Variants of a nanobody against a DUF1905 domain-containing protein

The target is a DUF1905 domain-containing protein: MQQAYTFDGDLWAYGGEASWVFVTVPSEVSADIRARPRPPRPGFGSLKVGVRVGGTSWSTSIFPDAKSGCYVLPVKKAVRTAERLDDGDTLTVELTLRE

The starting nanobody, numbered sequentially rather than by an antibody scheme: EVQLVESGGGVVQPGGSLRLSCAASGFIDYNYVMHWVRQAPGKGPEWVSSIDWKSIIILYADSVKGRFTISRDNSKNTLYLQMNSLRPEDTALYYCARTYLDPDDFDFYSGRYDYSSQGTLVTVSS

Predicted starting complex, target first:
Amino acid sequence: MQQAYTFDGDLWAYGGEASWVFVTVPSEVSADIRARPRPPRPGFGSLKVGVRVGGTSWSTSIFPDAKSGCYVLPVKKAVRTAERLDDGDTLTVELTLRE
Amino acid sequence: EVQLVESGGGVVQPGGSLRLSCAASGFIDYNYVMHWVRQAPGKGPEWVSSIDWKSIIILYADSVKGRFTISRDNSKNTLYLQMNSLRPEDTALYYCARTYLDPDDFDFYSGRYDYSSQGTLVTVSS
Repeated sequence: MQQAYTFDGDLWAYGGEASWVFVTVPSEVSADIRARPRPPRPGFGSLKVGVRVGGTSWSTSIFPDAKSGCYVLPVKKAVRTAERLDDGDTLTVELTLRE
Repeated sequence: EVQLVESGGGVVQPGGSLRLSCAASGFIDYNYVMHWVRQAPGKGPEWVSSIDWKSIIILYADSVKGRFTISRDNSKNTLYLQMNSLRPEDTALYYCARTYLDPDDFDFYSGRYDYSSQGTLVTVSS
């Protein structure tokens, strides 16, 4: 059974308009993910995940944030539009590790 | 138009250090990831490290983790690679490269380098 996590997070914009938008995976969840044994993989330290927010599900990757030690999760525009989310909004994330 | 020019290569003894620089001209913004790549004699290109515009996402190949540090100075439009504890197997042509990551189709794994520099030689030998 794949490991799933549920957490709340705030959307934050990476830069100006038409830039990446992320939610930070909380430190406890990030630490648990980091501690899991993993096979050798490509992908530069990122992890493939399935994600559900509201009624929308999609696949993406999470990436380590060098400063905080937390993972960051990109939330693409199509999801934000479908769920009517804006920068700064709080969302509930269901995240499933795929690899 | 973007141009990448690297410098800082040379000859160093094992255990030594070098700092590489990559100066970018032209437009680089926050949707681009910068990379260091190396190519040893007789081998294919090997990805070394990556950094995003705000230095939030910083990645290293396992072979260099703990020894190399990528950084950037956006006021100078310059990318750096600090290489410590150098080994003979680090001998290679080092170049910098750029990848565009579309915020609406974020797929880091399928990204390709759209620009790369010519390279600077690093030789680690007695």

All structures and outcomes described here are computed predictions, and none has been measured at the bench.

Round 1. The edit I58T puts a small polar side chain in place of a binder isoleucine that rests against target A66. Predicted binding is essentially unchanged, and the starting design remains the parent. The threonine only grazes A66, which suggests that this packing contributes little.

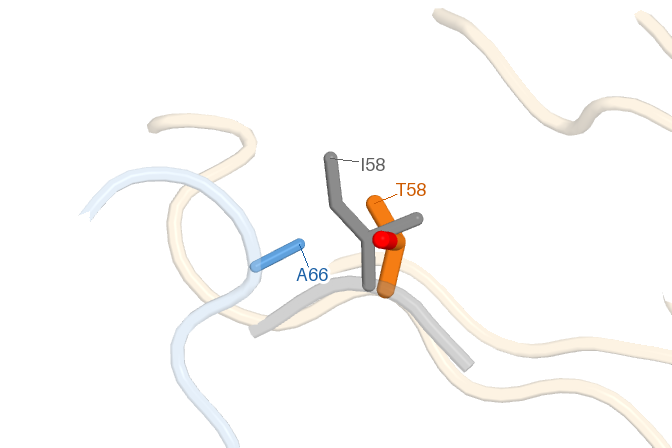
I58T beside target A66, with the old side chain in gray, the new one in orange and the target in blue. These views use one predicted model apiece and draw its polar contacts as dashes; the discussion ignores those that don't recur across predictions.

Round 2. I56R replaces an isoleucine that lies against target W12 and Y14 and hydrogen-bonds to A66, backbone to backbone. Predicted binding is stronger, and this variant becomes the parent. The arginine keeps those contacts and adds a salt bridge to target D65. That pairing probably outweighs both its closeness to the positive charge of target K67 and the loss of binder W53's backbone hydrogen bond to Y14.

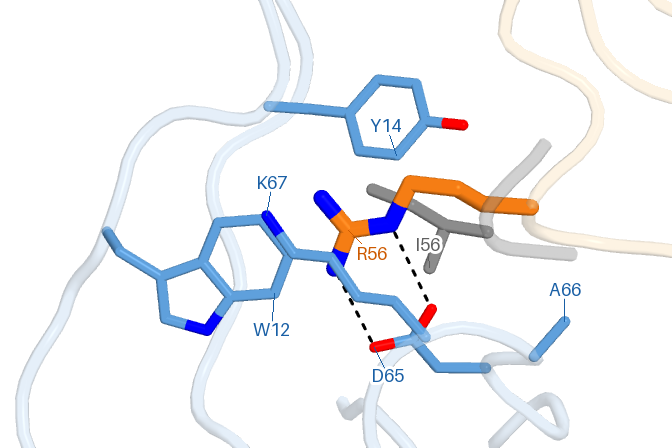
I56R among target W12, Y14, D65, A66 and K67.

Round 3. Binder L101 leans on target W20 and hydrogen-bonds to it through its own main chain. The edit L101R is predicted to be harmful, so leucine stays. The arginine gives up W20 and instead meets target A18, bonding to its backbone, while contacts shift elsewhere in the interface. A loop alanine seems a poor exchange for the broad surface of a tryptophan.

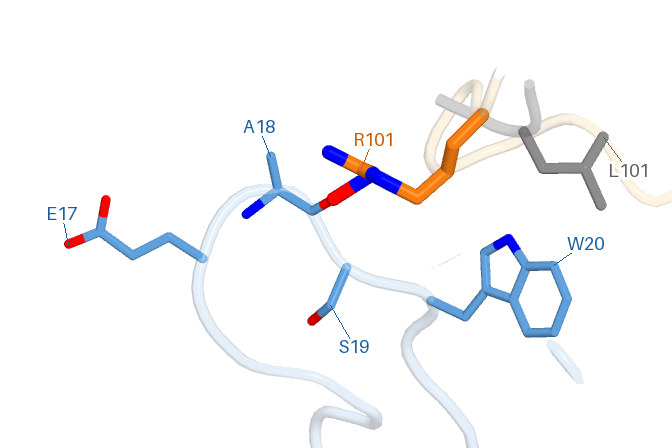
L101R with target E17, A18, S19 and W20, the old binder superposed on the new pose.

Round 4. R56N shortens and neutralizes the binder arginine that pairs with target D65 and touches W12, Y14, A66 and K67. Predicted binding is far weaker, and the parent is kept. The variant cannot be placed reliably on the target, so there are no new contacts to read. Since isoleucine also does better here, charge is unlikely to be the whole story; asparagine may offer too little nonpolar surface to the aromatic rings.

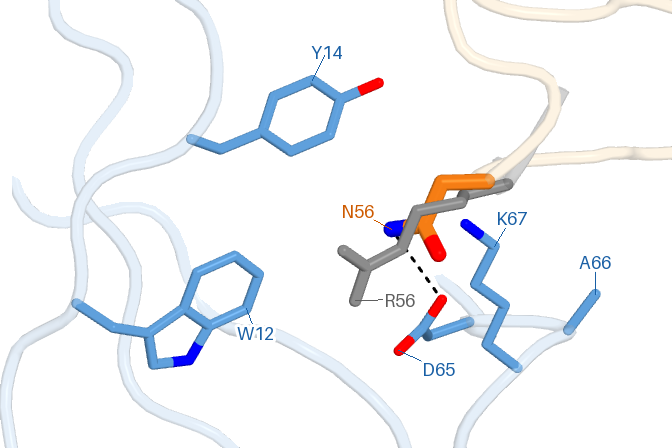
R56N with target W12, Y14, D65, A66 and K67.

Round 5. Y109I removes a binder ring that, in the current parent, sits against target K48. The edit is predicted to be harmless but brings no gain, and it is not carried forward. The isoleucine finds no lasting contact, and binder N31 loses its hydrogen bond to the backbone of target A18. The packing against K48 appears dispensable.

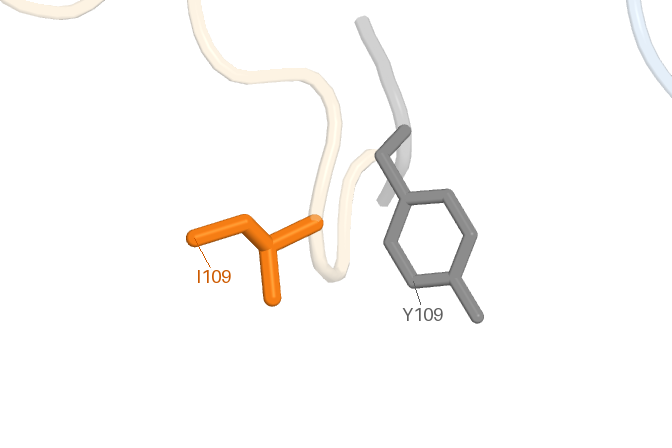
Y109I, with the old binder superposed on the new pose and no target residue near enough to draw.

Round 6. Binder Y30 lies along a target loop at G16 and S19, and the edit is Y30R. It is predicted to be helpful and joins R56 in the parent. The arginine hydrogen-bonds to the backbone of target G15 and E17. Next door, binder N31 gains a bond to target S19 and packing against W20, and binder W47 reaches target G45. A guanidinium group suits exposed loop carbonyls, which may explain the gain.

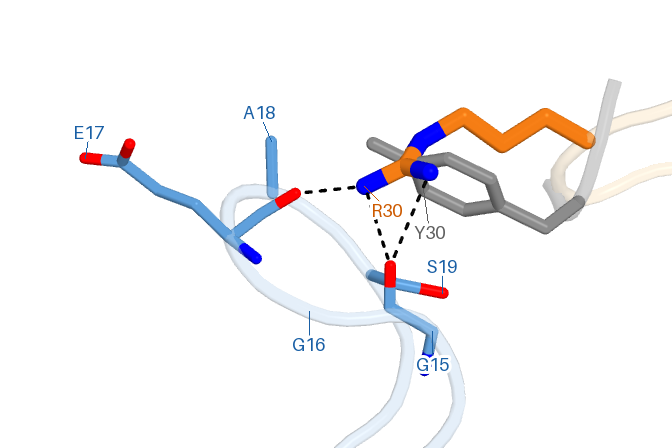
Y30R beside target G15, G16, E17, A18 and S19.

Round 7. Y109P swaps the binder tyrosine next to target K48 for proline, which restricts the backbone. Predicted binding stays about level, and the parent keeps its tyrosine. The proline merely brushes target F44. Taken with the isoleucine variant, this suggests that position 109 carries little load in these parents.

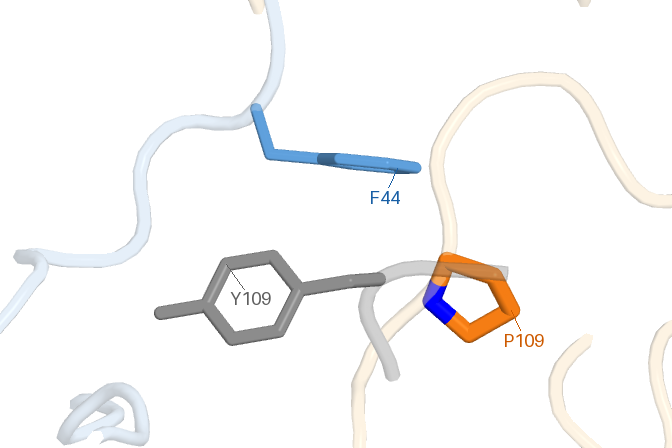
Y109P near target F44, with the old binder overlaid on the new pose.

Round 8. F106M alters a binder phenylalanine nestled among target W20, F22, F63 and P74. Predicted binding is much weaker, and the edit is dropped. The methionine keeps P74 but leaves the aromatic residues for target T60 and K76, while binder R30 and N31 lose their bonds to the target loop's backbone. A rigid, flat ring probably seats the binder in this aromatic cluster in a way that a flexible chain does not.

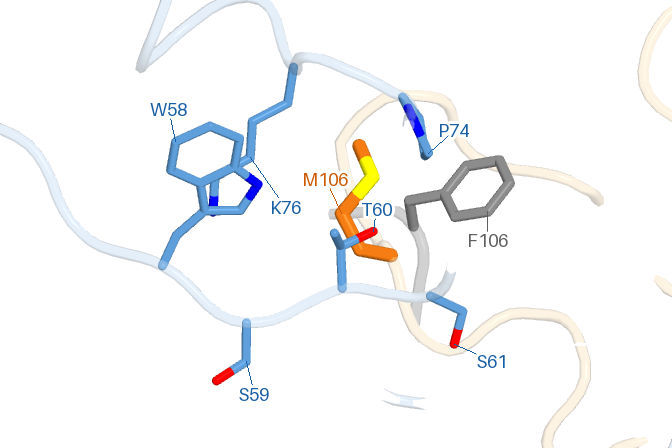
F106M with target W58, S59, T60, S61, P74 and K76, the old binder superposed on the new pose.

Round 9. L101I moves the branch point of the binder side chain that rests on target W20. Stronger binding is predicted, so I101 passes into the parent. It has the same packing and main-chain hydrogen bond to W20 that leucine had, and binder N31 now bonds to W20 too. The beta branch may steady the loop or improve the fit, though such similar contacts do not settle the reason.

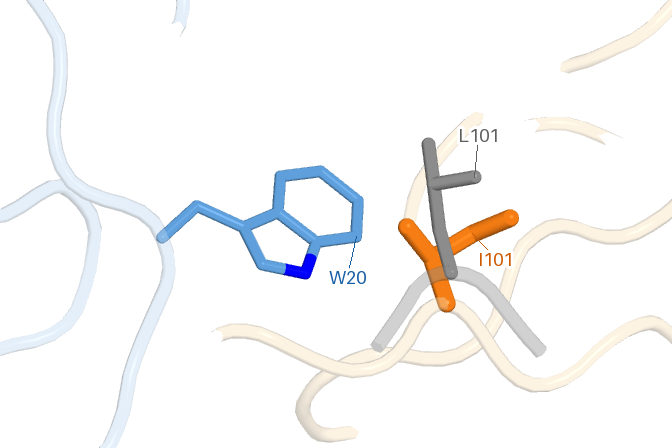
L101I against target W20.

Round 10. Binder D52 hydrogen-bonds to target Y14 and touches both Y14 and W20; D52W puts a much bulkier residue there. This is predicted to be very harmful, and the aspartate is retained. The tryptophan reaches target W20, F22 and F63 but lets go of Y14. Although binder W53 and I57 pick up contacts with Y14, binder N31 loses its hydrogen bonds to target A18, S19 and W20. The bulk likely disrupts a polar network that extra aromatic packing cannot replace.

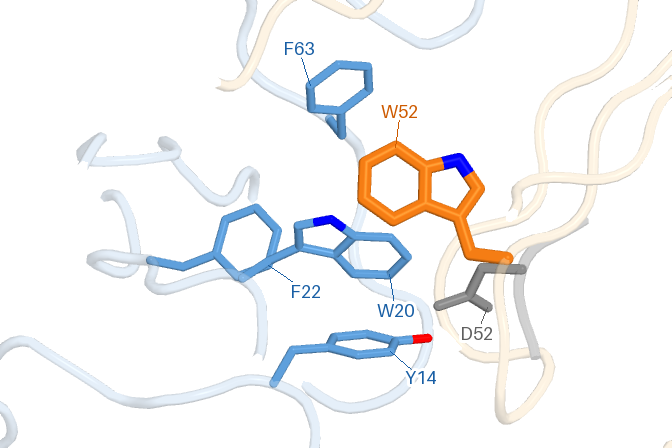
D52W among target Y14, W20, F22 and F63.

Round 11. F108W enlarges a binder ring in contact with target F44 and F63. Predicted binding strengthens, making this the new parent. The tryptophan holds on to F63 but not F44. Binder Y109 now meets F63 as well, while binder I57 withdraws from target W20 and F22. Better coverage of F63 is a plausible cause, but the mixed gains and losses give no clear explanation.

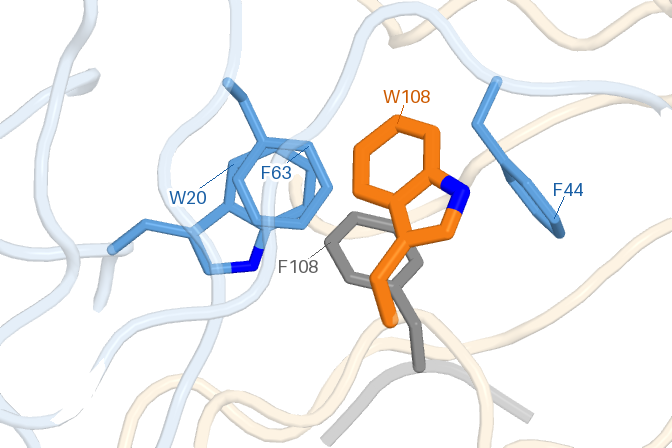
F108W with target W20, F44 and F63.

Round 12. Binder L59 covers target G45, F63 and P64, and L59T makes it shorter and more polar. Predicted binding is weaker, so the parent stands. The threonine touches target F44, G45 and P64 and bonds to the F44 backbone, but both it and binder Y109 lose F63. Nonpolar contact with that ring appears to be worth more than the new hydrogen bond.

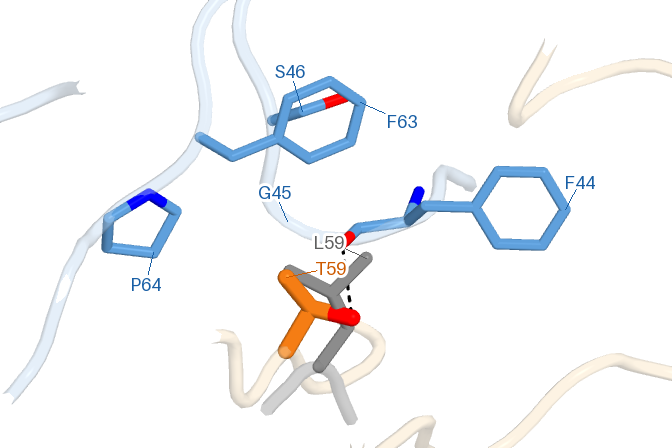
L59T with target F44, G45, S46, F63 and P64.

Round 13. S55D adds a negative charge at a binder serine that only skims target A66. The predicted effect is neutral, and the serine stays. The aspartate is just as loosely engaged, and binder N31 loses its bond to target S19 without evident cost. This position probably lies too far toward the rim to matter much.

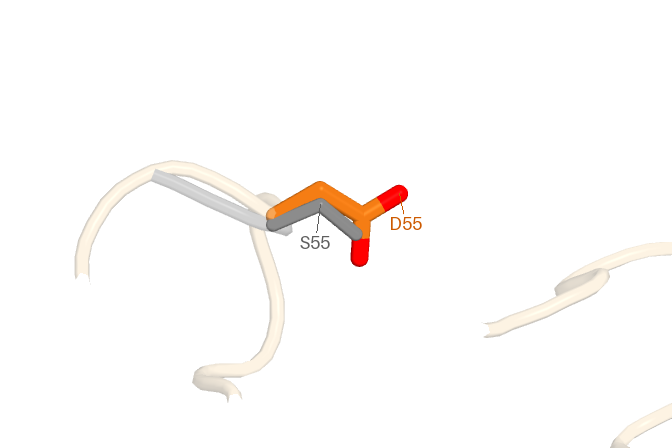
S55D, with no target residue close enough to show.

Round 14. I101Q places an amide where the binder's isoleucine packs against target W20 and bonds to it through the backbone. The edit is predicted to be harmful and is set aside. Glutamine preserves both interactions, but binder Y109 comes away from target F44, S46 and F63. Given the earlier tolerance at 109, those losses may not explain the result. With arginine also faring poorly, the simplest inference is that W20 prefers a nonpolar neighbor here.

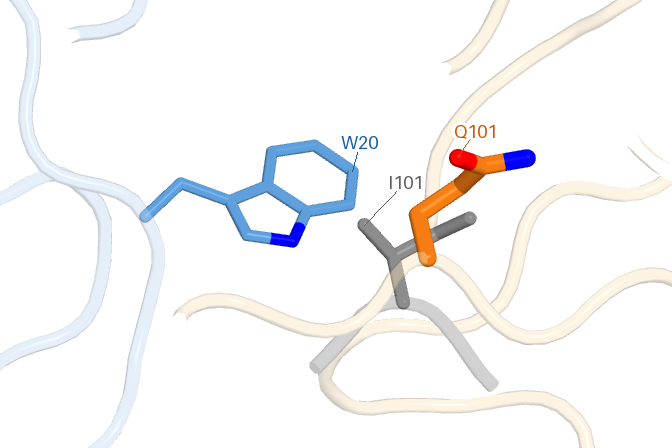
I101Q against target W20.

Round 15. Binder K54 runs along target Y14 and hydrogen-bonds to its backbone. With K54V, predicted binding is far weaker, and the parent is unchanged. Valine still touches Y14 but cannot make that bond. Binder W53 also loses its packing against target Y14 and W20, and binder N31 its bond to target S19, so the lysine may help hold this part of the interface together.

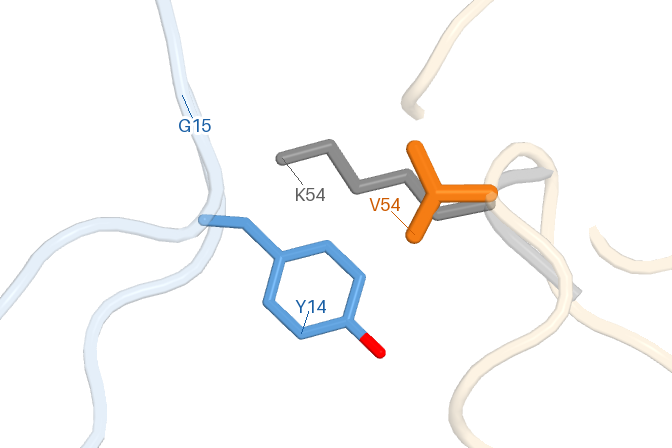
K54V beside target Y14 and G15.

Round 16. K54T replaces the same lysine, which contacts target Y14 and bonds to its backbone, with a short hydroxyl-bearing residue. Much weaker binding is predicted, and lysine is kept. The threonine touches and hydrogen-bonds to Y14, but the bond to the backbone is gone. Binder R30 trades its backbone bond at target E17 for a salt bridge, and binder N31 loses its bonds to target A18 and S19. Both edits at 54 suggest a need for a donor long enough to reach the Y14 main chain.

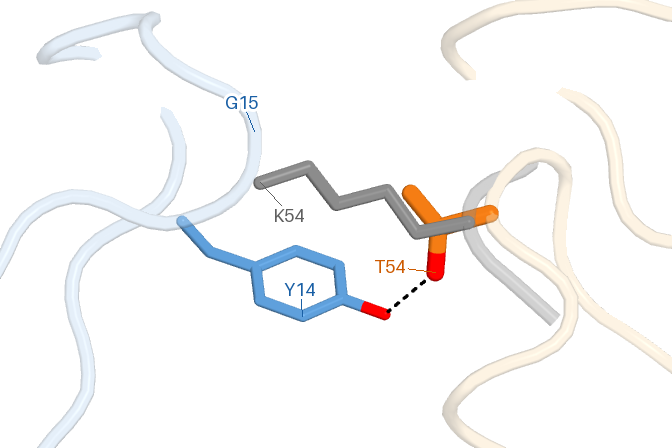
K54T beside target Y14 and G15.

The best design overall is the parent from round 11, carrying Y30R, I56R, L101I and F108W. Its predicted binding is far stronger than that of the start, and its interface is modelled with confidence.

Its sequence: EVQLVESGGGVVQPGGSLRLSCAASGFIDRNYVMHWVRQAPGKGPEWVSSIDWKSRIILYADSVKGRFTISRDNSKNTLYLQMNSLRPEDTALYYCARTYIDPDDFDWYSGRYDYSSQGTLVTVSS

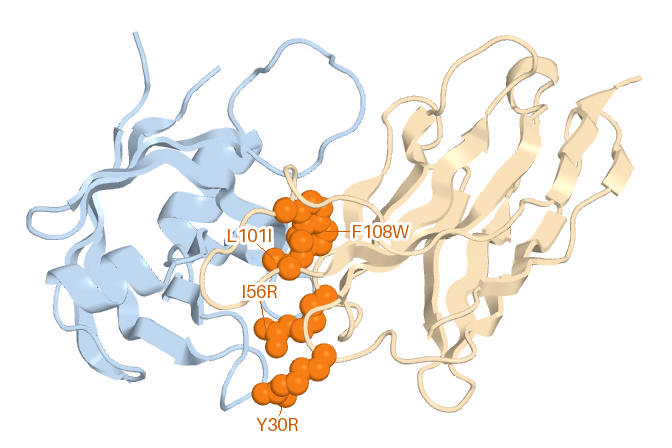
The whole final complex, with the target in pale blue, the binder in pale orange and the side chains that differ from the start as orange spheres.

For this target, the predictions favor a binder that covers the aromatic surface around W20 and F63 with nonpolar side chains: phenylalanine at 106, tryptophan at 108, isoleucine at 101 and leucine at 59. Around that core they favor long, basic binder residues, with R30 and K54 bonding to the backbone of the target loop from Y14 to E17, and R56 packing on target Y14 while pairing with D65. The compact binder D52 supplies a further bond to Y14.

The predictions argue against bulk at binder position 52, short side chains at 54, asparagine at 56, polar replacements at 59 or 101, and loss of the ring at 106. Positions 55, 58 and 109 tolerate the edits tried, with no predicted gain.